Scientist: The target is a beta-lactamase-related domain-containing protein from Acrocarpospora phusangensis.

Target sequence: MDARSTPQNARLQAMLATVPDMPAGFSDRARDHWQPPFTPADGNCRKIFAFVEGRPPKEDLSAVSAVTYQGAGVGALAAVSVAVYHGDLSAKRLLTMRDAVSKCVIADDSTPGGSNRLTSFPLPMNEDGWTGRRLKGRVGGYPYEMHLVVARQGRTVMALVNGGVRPPDVKRTEELGRLLMAKVGTLDL

Starting minibinder: MSEEERKKTIKLYTEMLVRSVLKLGDGDAQGLERVIKDMVPEDVYKEVVKRAKKQVKKIRKKRKR

Predicted structure:
Amino acid sequence: MDARSTPQNARLQAMLATVPDMPAGFSDRARDHWQPPFTPADGNCRKIFAFVEGRPPKEDLSAVSAVTYQGAGVGALAAVSVAVYHGDLSAKRLLTMRDAVSKCVIADDSTPGGSNRLTSFPLPMNEDGWTGRRLKGRVGGYPYEMHLVVARQGRTVMALVNGGVRPPDVKRTEELGRLLMAKVGTLDL
Amino acid sequence: MSEEERKKTIKLYTEMLVRSVLKLGDGDAQGLERVIKDMVPEDVYKEVVKRAKKQVKKIRKKRKR
């Protein structure tokens, strides 16, 4: 039995499917998981992108769900991936993700000859224990910027992306993260 | 979305995608296409891709003489 076929996973999927209290500008109905604009060549960046896509570390994984919410106007997207681990192993998985986040400095497109590139910068967060990064650069020749947040609550590790062709607002990213973590917290996970 | 907003949005993203394809090639431009897909309604996205492909093809034919 895998993590995607459990009753726990069904509850997680249902909770993410519709989020009526979404901050202004984001759809309250989930769509498919994030497809990043490119696959990074750097292994640490790849780990982070894979997590947001819904492919977190599989060891001791008991549930996972990954979705996107469309933002209003040009350049807005919220992508979230929520992974639930057995026992207290979420803390270990958070540390693994924090390590990858700290080492993902430049996300260059893995495609030979490709010019897509994002550079990672610190993003201070108001929430204790949250790890935030600002990834900035070009995708398809156009400016692109996203906030990346990794956080843990109980047995759950969450990765969140907010961004697009317009620079995201850190306050908005924090609102999204707080809302989604609070909703996950209402589940008996 | 109003019809006027829809037309402006299609025009904007079509121009962006065409420029991306012609300057950087299909591979890099696919990243921008994914970004566009995330930002607009499905019908708008499909129209953008359709127009961009048509316009790129037309421009490439002119350049091959």

Colleague: All structures and outcomes here are computed predictions, not laboratory measurements.

Scientist: What does L32→A do in the binder's second helix?

Colleague: Predicted affinity decreases sharply. L32 rests against target Y142, and with alanine the binder cannot be placed reliably. The small side chain probably leaves a hydrophobic gap. The starting design remains the running best.

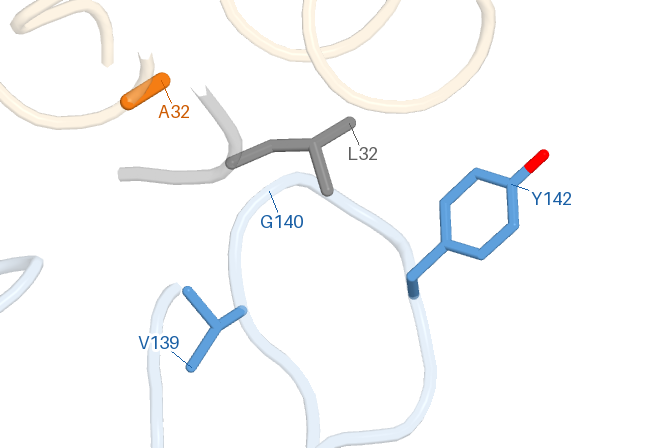
L32→A beside target V139, G140 and Y142, with the old side chain gray, the new one orange and target residues blue. The close-ups each come from a single predicted structure, whose polar contacts are dashed; the text counts only contacts that most of the models share.

Scientist: And R19→Q + G27→A, in the first and second helices?

Colleague: This design is predicted to bind better and becomes the running best. Position 19 only grazes target Y142, before and after. A27 brushes target T111, where glycine has no consistent contact. Alanine may also steady the helix, but neither mutation can be credited separately.

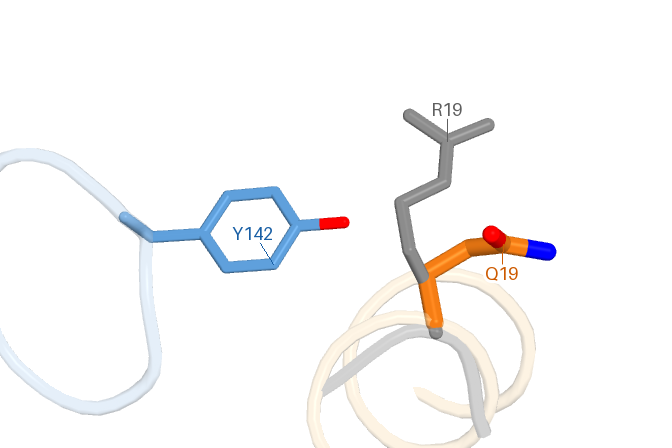
R19→Q beside target Y142.

Scientist: What about M16→V + G31→I?

Colleague: A large predicted loss. Beforehand, first-helix M16 lies against target Y142 and second-helix G31 skims target P37 and V139; afterward, no dependable binding arrangement emerges. Valine may lack the reach, or isoleucine may crowd the target's loops.

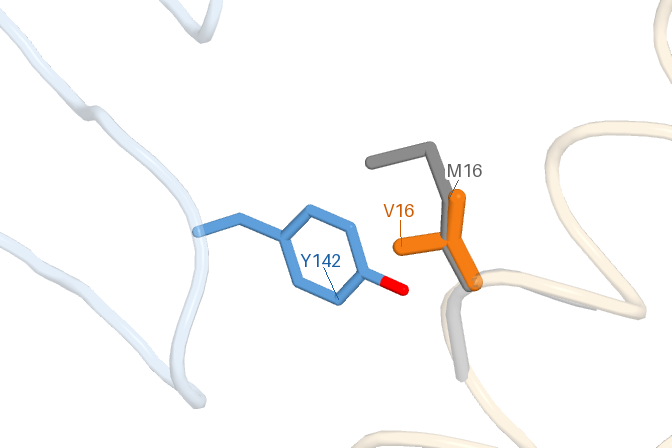
M16→V near target Y142, with the variant overlaid on the earlier design's pose.

Scientist: How does S20→M + E42→L fare?

Colleague: The calculation strongly disfavors it, leaving the binder's placement uncertain. First-helix S20 hydrogen-bonds to the backbone of target G140, whereas third-helix E42 hardly reaches target R31. Replacing the small hydroxyl side chain seems the likelier cause, though the pair cannot establish that.

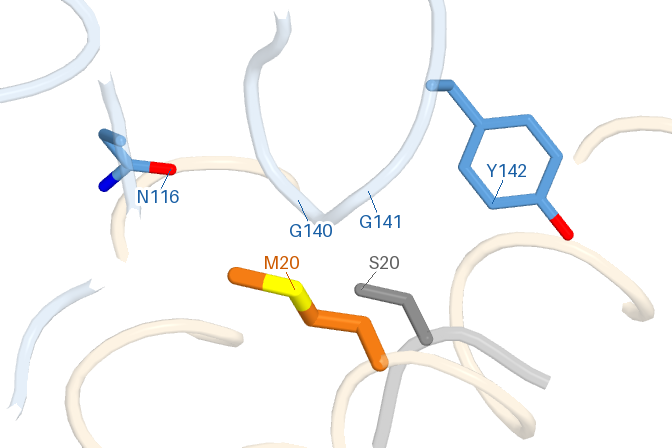
S20→M beside target N116, G140, G141 and Y142.

Scientist: Suppose the mutations are E15→K + R34→M.

Colleague: Predicted affinity is lower. Second-helix R34 hydrogen-bonds to target P36's backbone and leans on P37; methionine's side chain cannot donate that bond and only grazes the loop. First-helix position 15 stays marginal to target Y142, while binder Q19 gains a hydrogen bond to that tyrosine. Either mutation could contribute.

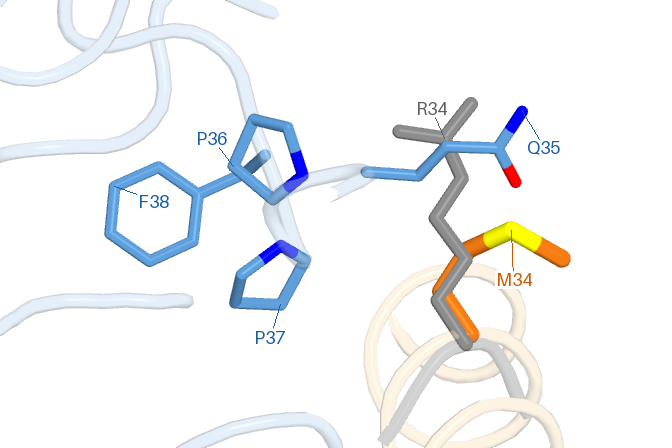
R34→M beside target Q35, P36, P37 and F38.

Scientist: What happens with D38→N, late in the second helix?

Colleague: Predicted affinity increases, making this the running best. Asparagine keeps the contact with target L77, settles against target Q35 and hydrogen-bonds to its backbone. Binder S20 also gains packing against target G140, and binder D28's backbone bonds to target N116. Trading a negative charge for a neutral amide plausibly suits this spot beside a leucine.

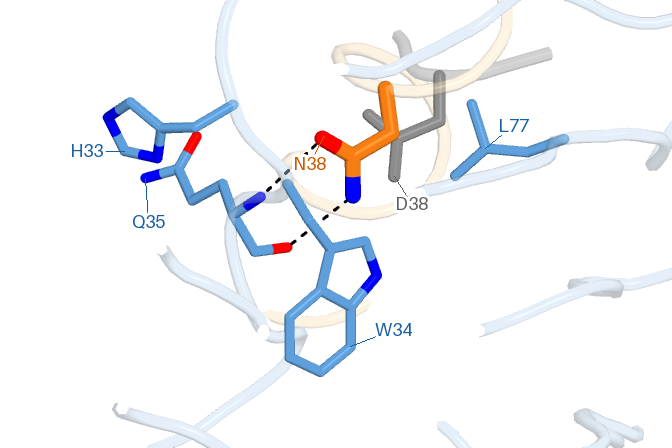
D38→N beside target H33, W34, Q35 and L77.

Scientist: From there, Q19→Y + G31→F?

Colleague: It is predicted to bind far worse, with no trustworthy placement. In the running best, Q19 just reaches target Y142, and G31 skims target P37, N116 and V139. A ring at 31 may not fit, although the new tyrosine could also be responsible.

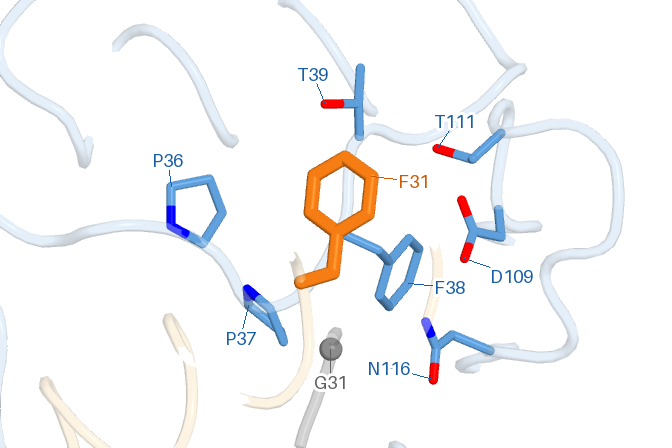
G31→F among target residues including P37, D109, T111 and N116.

Scientist: What about reversing a charge with R34→E?

Colleague: That brings a large predicted loss. Arginine lies against target Q35 and P37, while glutamate makes only glancing contact with that loop. Binder D28's backbone bond to target N116 also disappears. Arginine's reach and positive charge probably suit the loop's backbone carbonyls better than a shorter acid does.

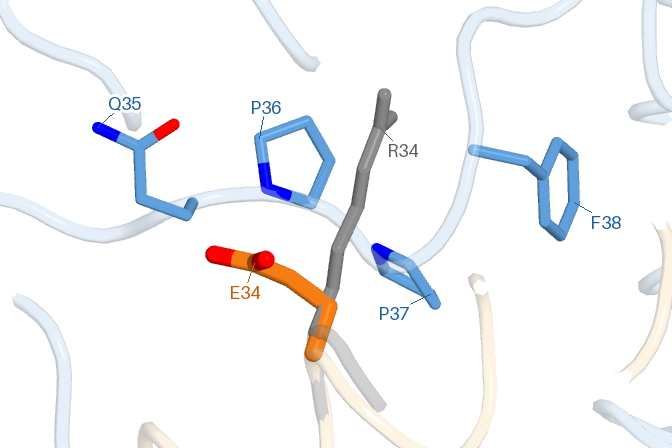
R34→E beside target Q35, P36, P37 and F38.

Scientist: And A27→F, early in the second helix?

Colleague: The calculation disfavors it. Alanine lightly touches target T111 and N116, whereas phenylalanine presses against T111, and binder R34 regains its bond to target P36's backbone. These added contacts do not explain the result, and A27 stays.

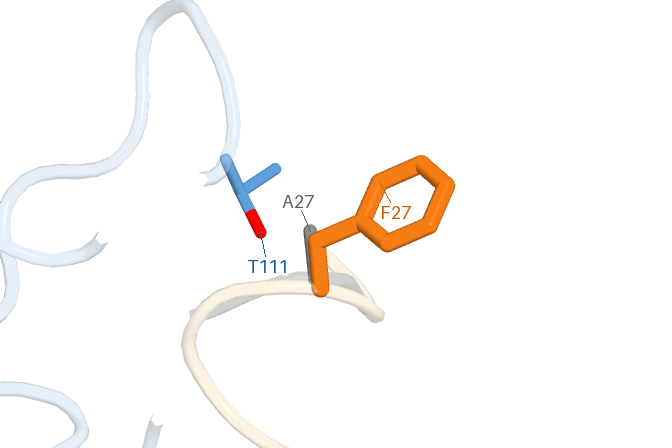
A27→F beside target T111.

Scientist: How does D28→N + N38→S, both in the second helix, compare?

Colleague: Predicted affinity is much lower. N28 removes the like-charge pairing with target D109 and keeps the contact with target G114 and the bond to S115's backbone. However, it loses the other S115 contacts and the bond to target N116. S38 exchanges target Q35 and L77 for a backbone bond to Q70. This design alone cannot separate their effects.

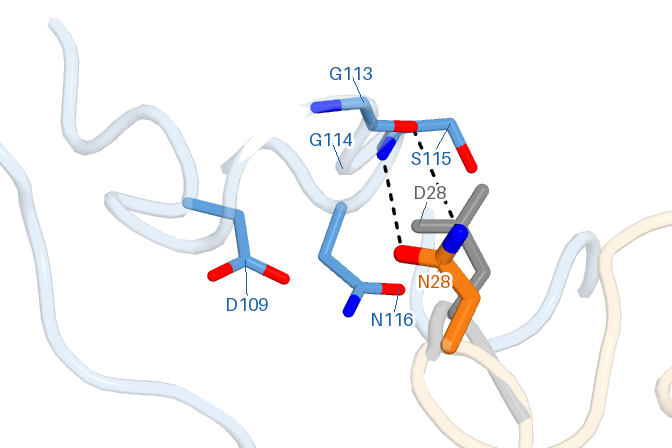
D28→N beside target D109, G114, S115 and N116.

Scientist: Then N38→S by itself?

Colleague: Predicted affinity is essentially unchanged, and the running best keeps N38. Serine retains target L77 but gives up Q35, so that hydrogen bond appears dispensable. Elsewhere, binder M39 gains target A76, while binder L12 loses target V74 and binder D28 loses its bond to target N116. This implicates D28→N in the previous loss, at least alongside serine.

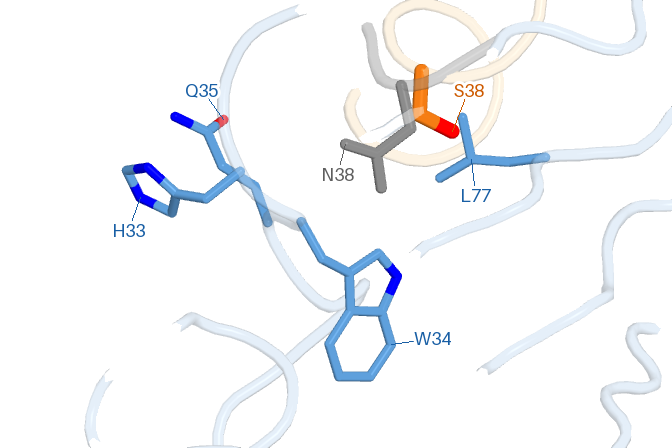
N38→S beside target H33, W34, Q35 and L77.

Scientist: What comes of G31→Q + N38→H?

Colleague: Predicted affinity decreases steeply. Q31 now presses on target N116, and H38 preserves asparagine's contacts while adding target W34. Binder M16 and M39 gain contacts too, but binder S20 loses packing against target G140, as does D28 against target G114 and S115. Every design enlarging G31 fares badly, suggesting crowding, although each carries another mutation.

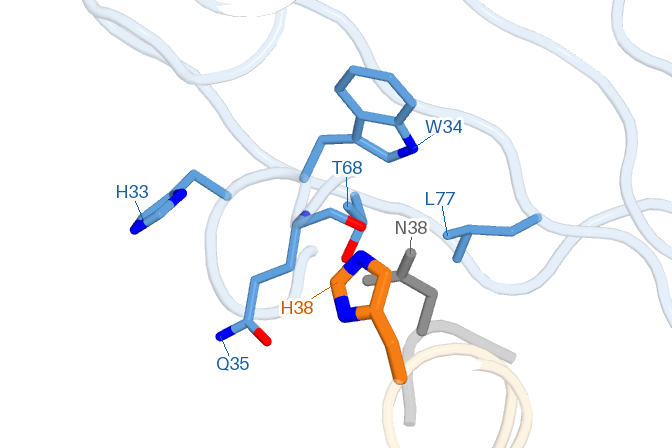
N38→H beside target H33, W34, Q35 and L77.

Scientist: And M16→E + M39→L?

Colleague: That design is predicted to bind worse. E16 still meets target Y142. L39, ending the second helix, keeps target G75 and V165 and adds A76, L77 and a backbone bond to Q70. Yet binder L12 loses target V74, and binder Y13 loses its bond to G75's backbone. Partly burying a charge at 16 may be costly, or leucine may shift the fit.

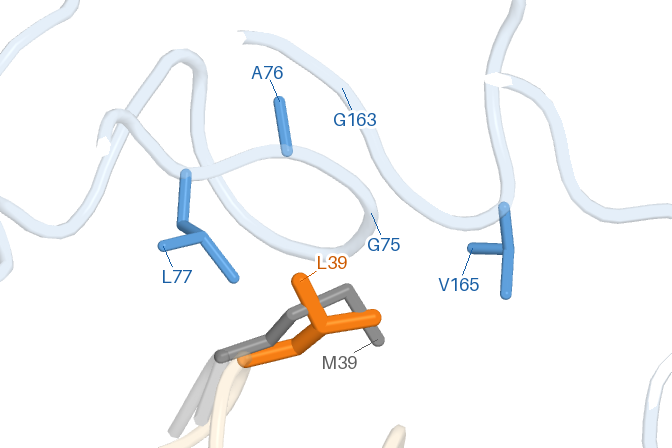
M39→L beside target G75, A76, L77 and V165.

Scientist: What about D28→A + K37→Y, along the second helix?

Colleague: A predicted gain, and the new running best. A28 gives up target G114 and S115 but keeps its backbone bond to N116 and puts no negative charge near target D109. Where K37 only brushes target R31 and Q35, tyrosine rests on Q35 and hydrogen-bonds to target D32. Reduced repulsion, tyrosine's contacts or both could account for it.

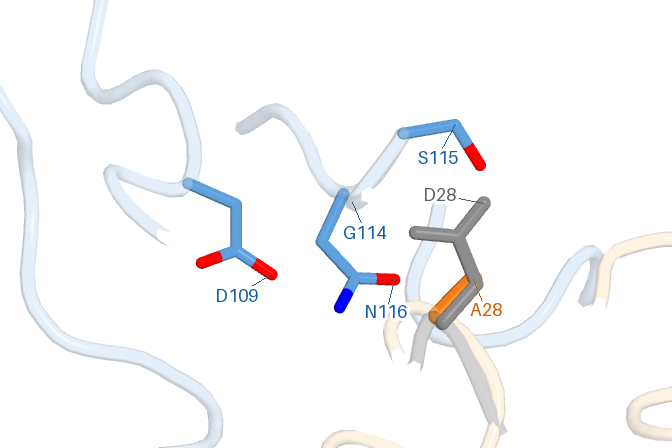
D28→A beside target D109, G114, S115 and N116.

Scientist: How does L32→F + V40→I do on that background?

Colleague: Predicted affinity holds about level, so neither is kept. Phenylalanine lies against target Y142 as leucine does. Position 40, in the loop after the second helix, bonds to target R31 and Q70 through its backbone, which may explain why either side chain serves.

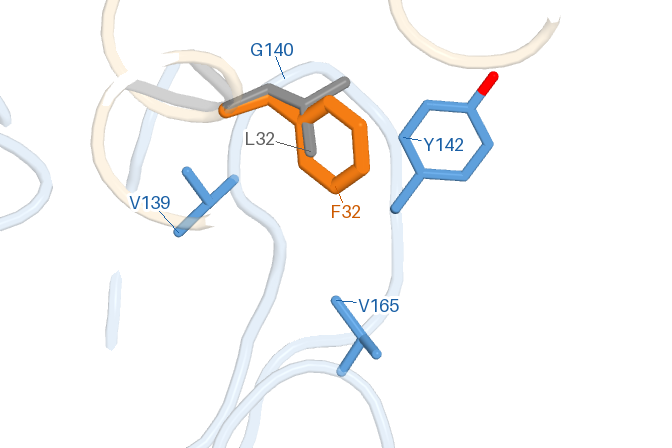
L32→F beside target V139, G140, Y142 and V165.

Scientist: And V35→A + I59→D?

Colleague: The calculation shows no clear preference, so the running best stands. In the second helix, A35 still meets target Y144, suggesting that valine's extra bulk is optional. Third-helix position 59 has no lasting target contact with either residue.

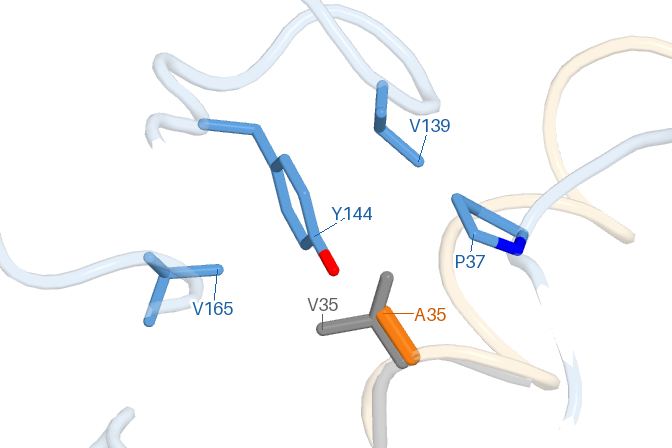
V35→A beside target P37, V139, Y144 and V165.

Scientist: Which design is best overall?

Colleague: The one carrying R19→Q + G27→A + D28→A + K37→Y + D38→N. Its predicted affinity is far higher than the starting design's, and its interface is modelled with confidence.

Final sequence: MSEEERKKTIKLYTEMLVQSVLKLGDAAAQGLERVIYNMVPEDVYKEVVKRAKKQVKKIRKKRKR

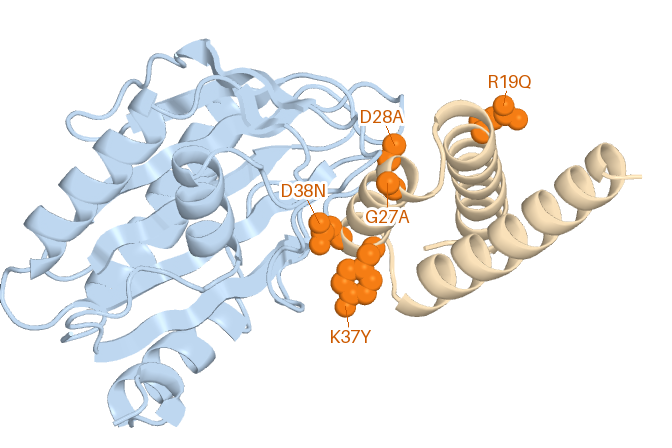
The whole final complex, with the target pale blue, the binder pale orange and side chains differing from the start as orange spheres.

Scientist: So what does this target want from a binder?

Colleague: The predictions favor substantial hydrophobic side chains against target Y142: methionine at binder position 16, and leucine or phenylalanine at 32. Binder L12 and Y13 cover target V74, M39 meets target G75 and V165, and valine or alanine at 35 meets target Y144.

Around these, they favor a small hydrogen-bonding serine at 20 for target G140, arginine at 34 along target P36 and P37, and neutral asparagine or serine at 38 beside target L77. The backbone at 40 engages target R31 and Q70. Alanines at 27 and 28 and tyrosine at 37 are favored too, though each arrives in a pair.

They argue against alanine at 32, glutamate at 34 and phenylalanine at 27. Less certainly, because those mutations come paired, they disfavor enlarging binder G31, replacing M16 or S20, and placing asparagine at 28. Extra contacts alone do not ensure a predicted gain.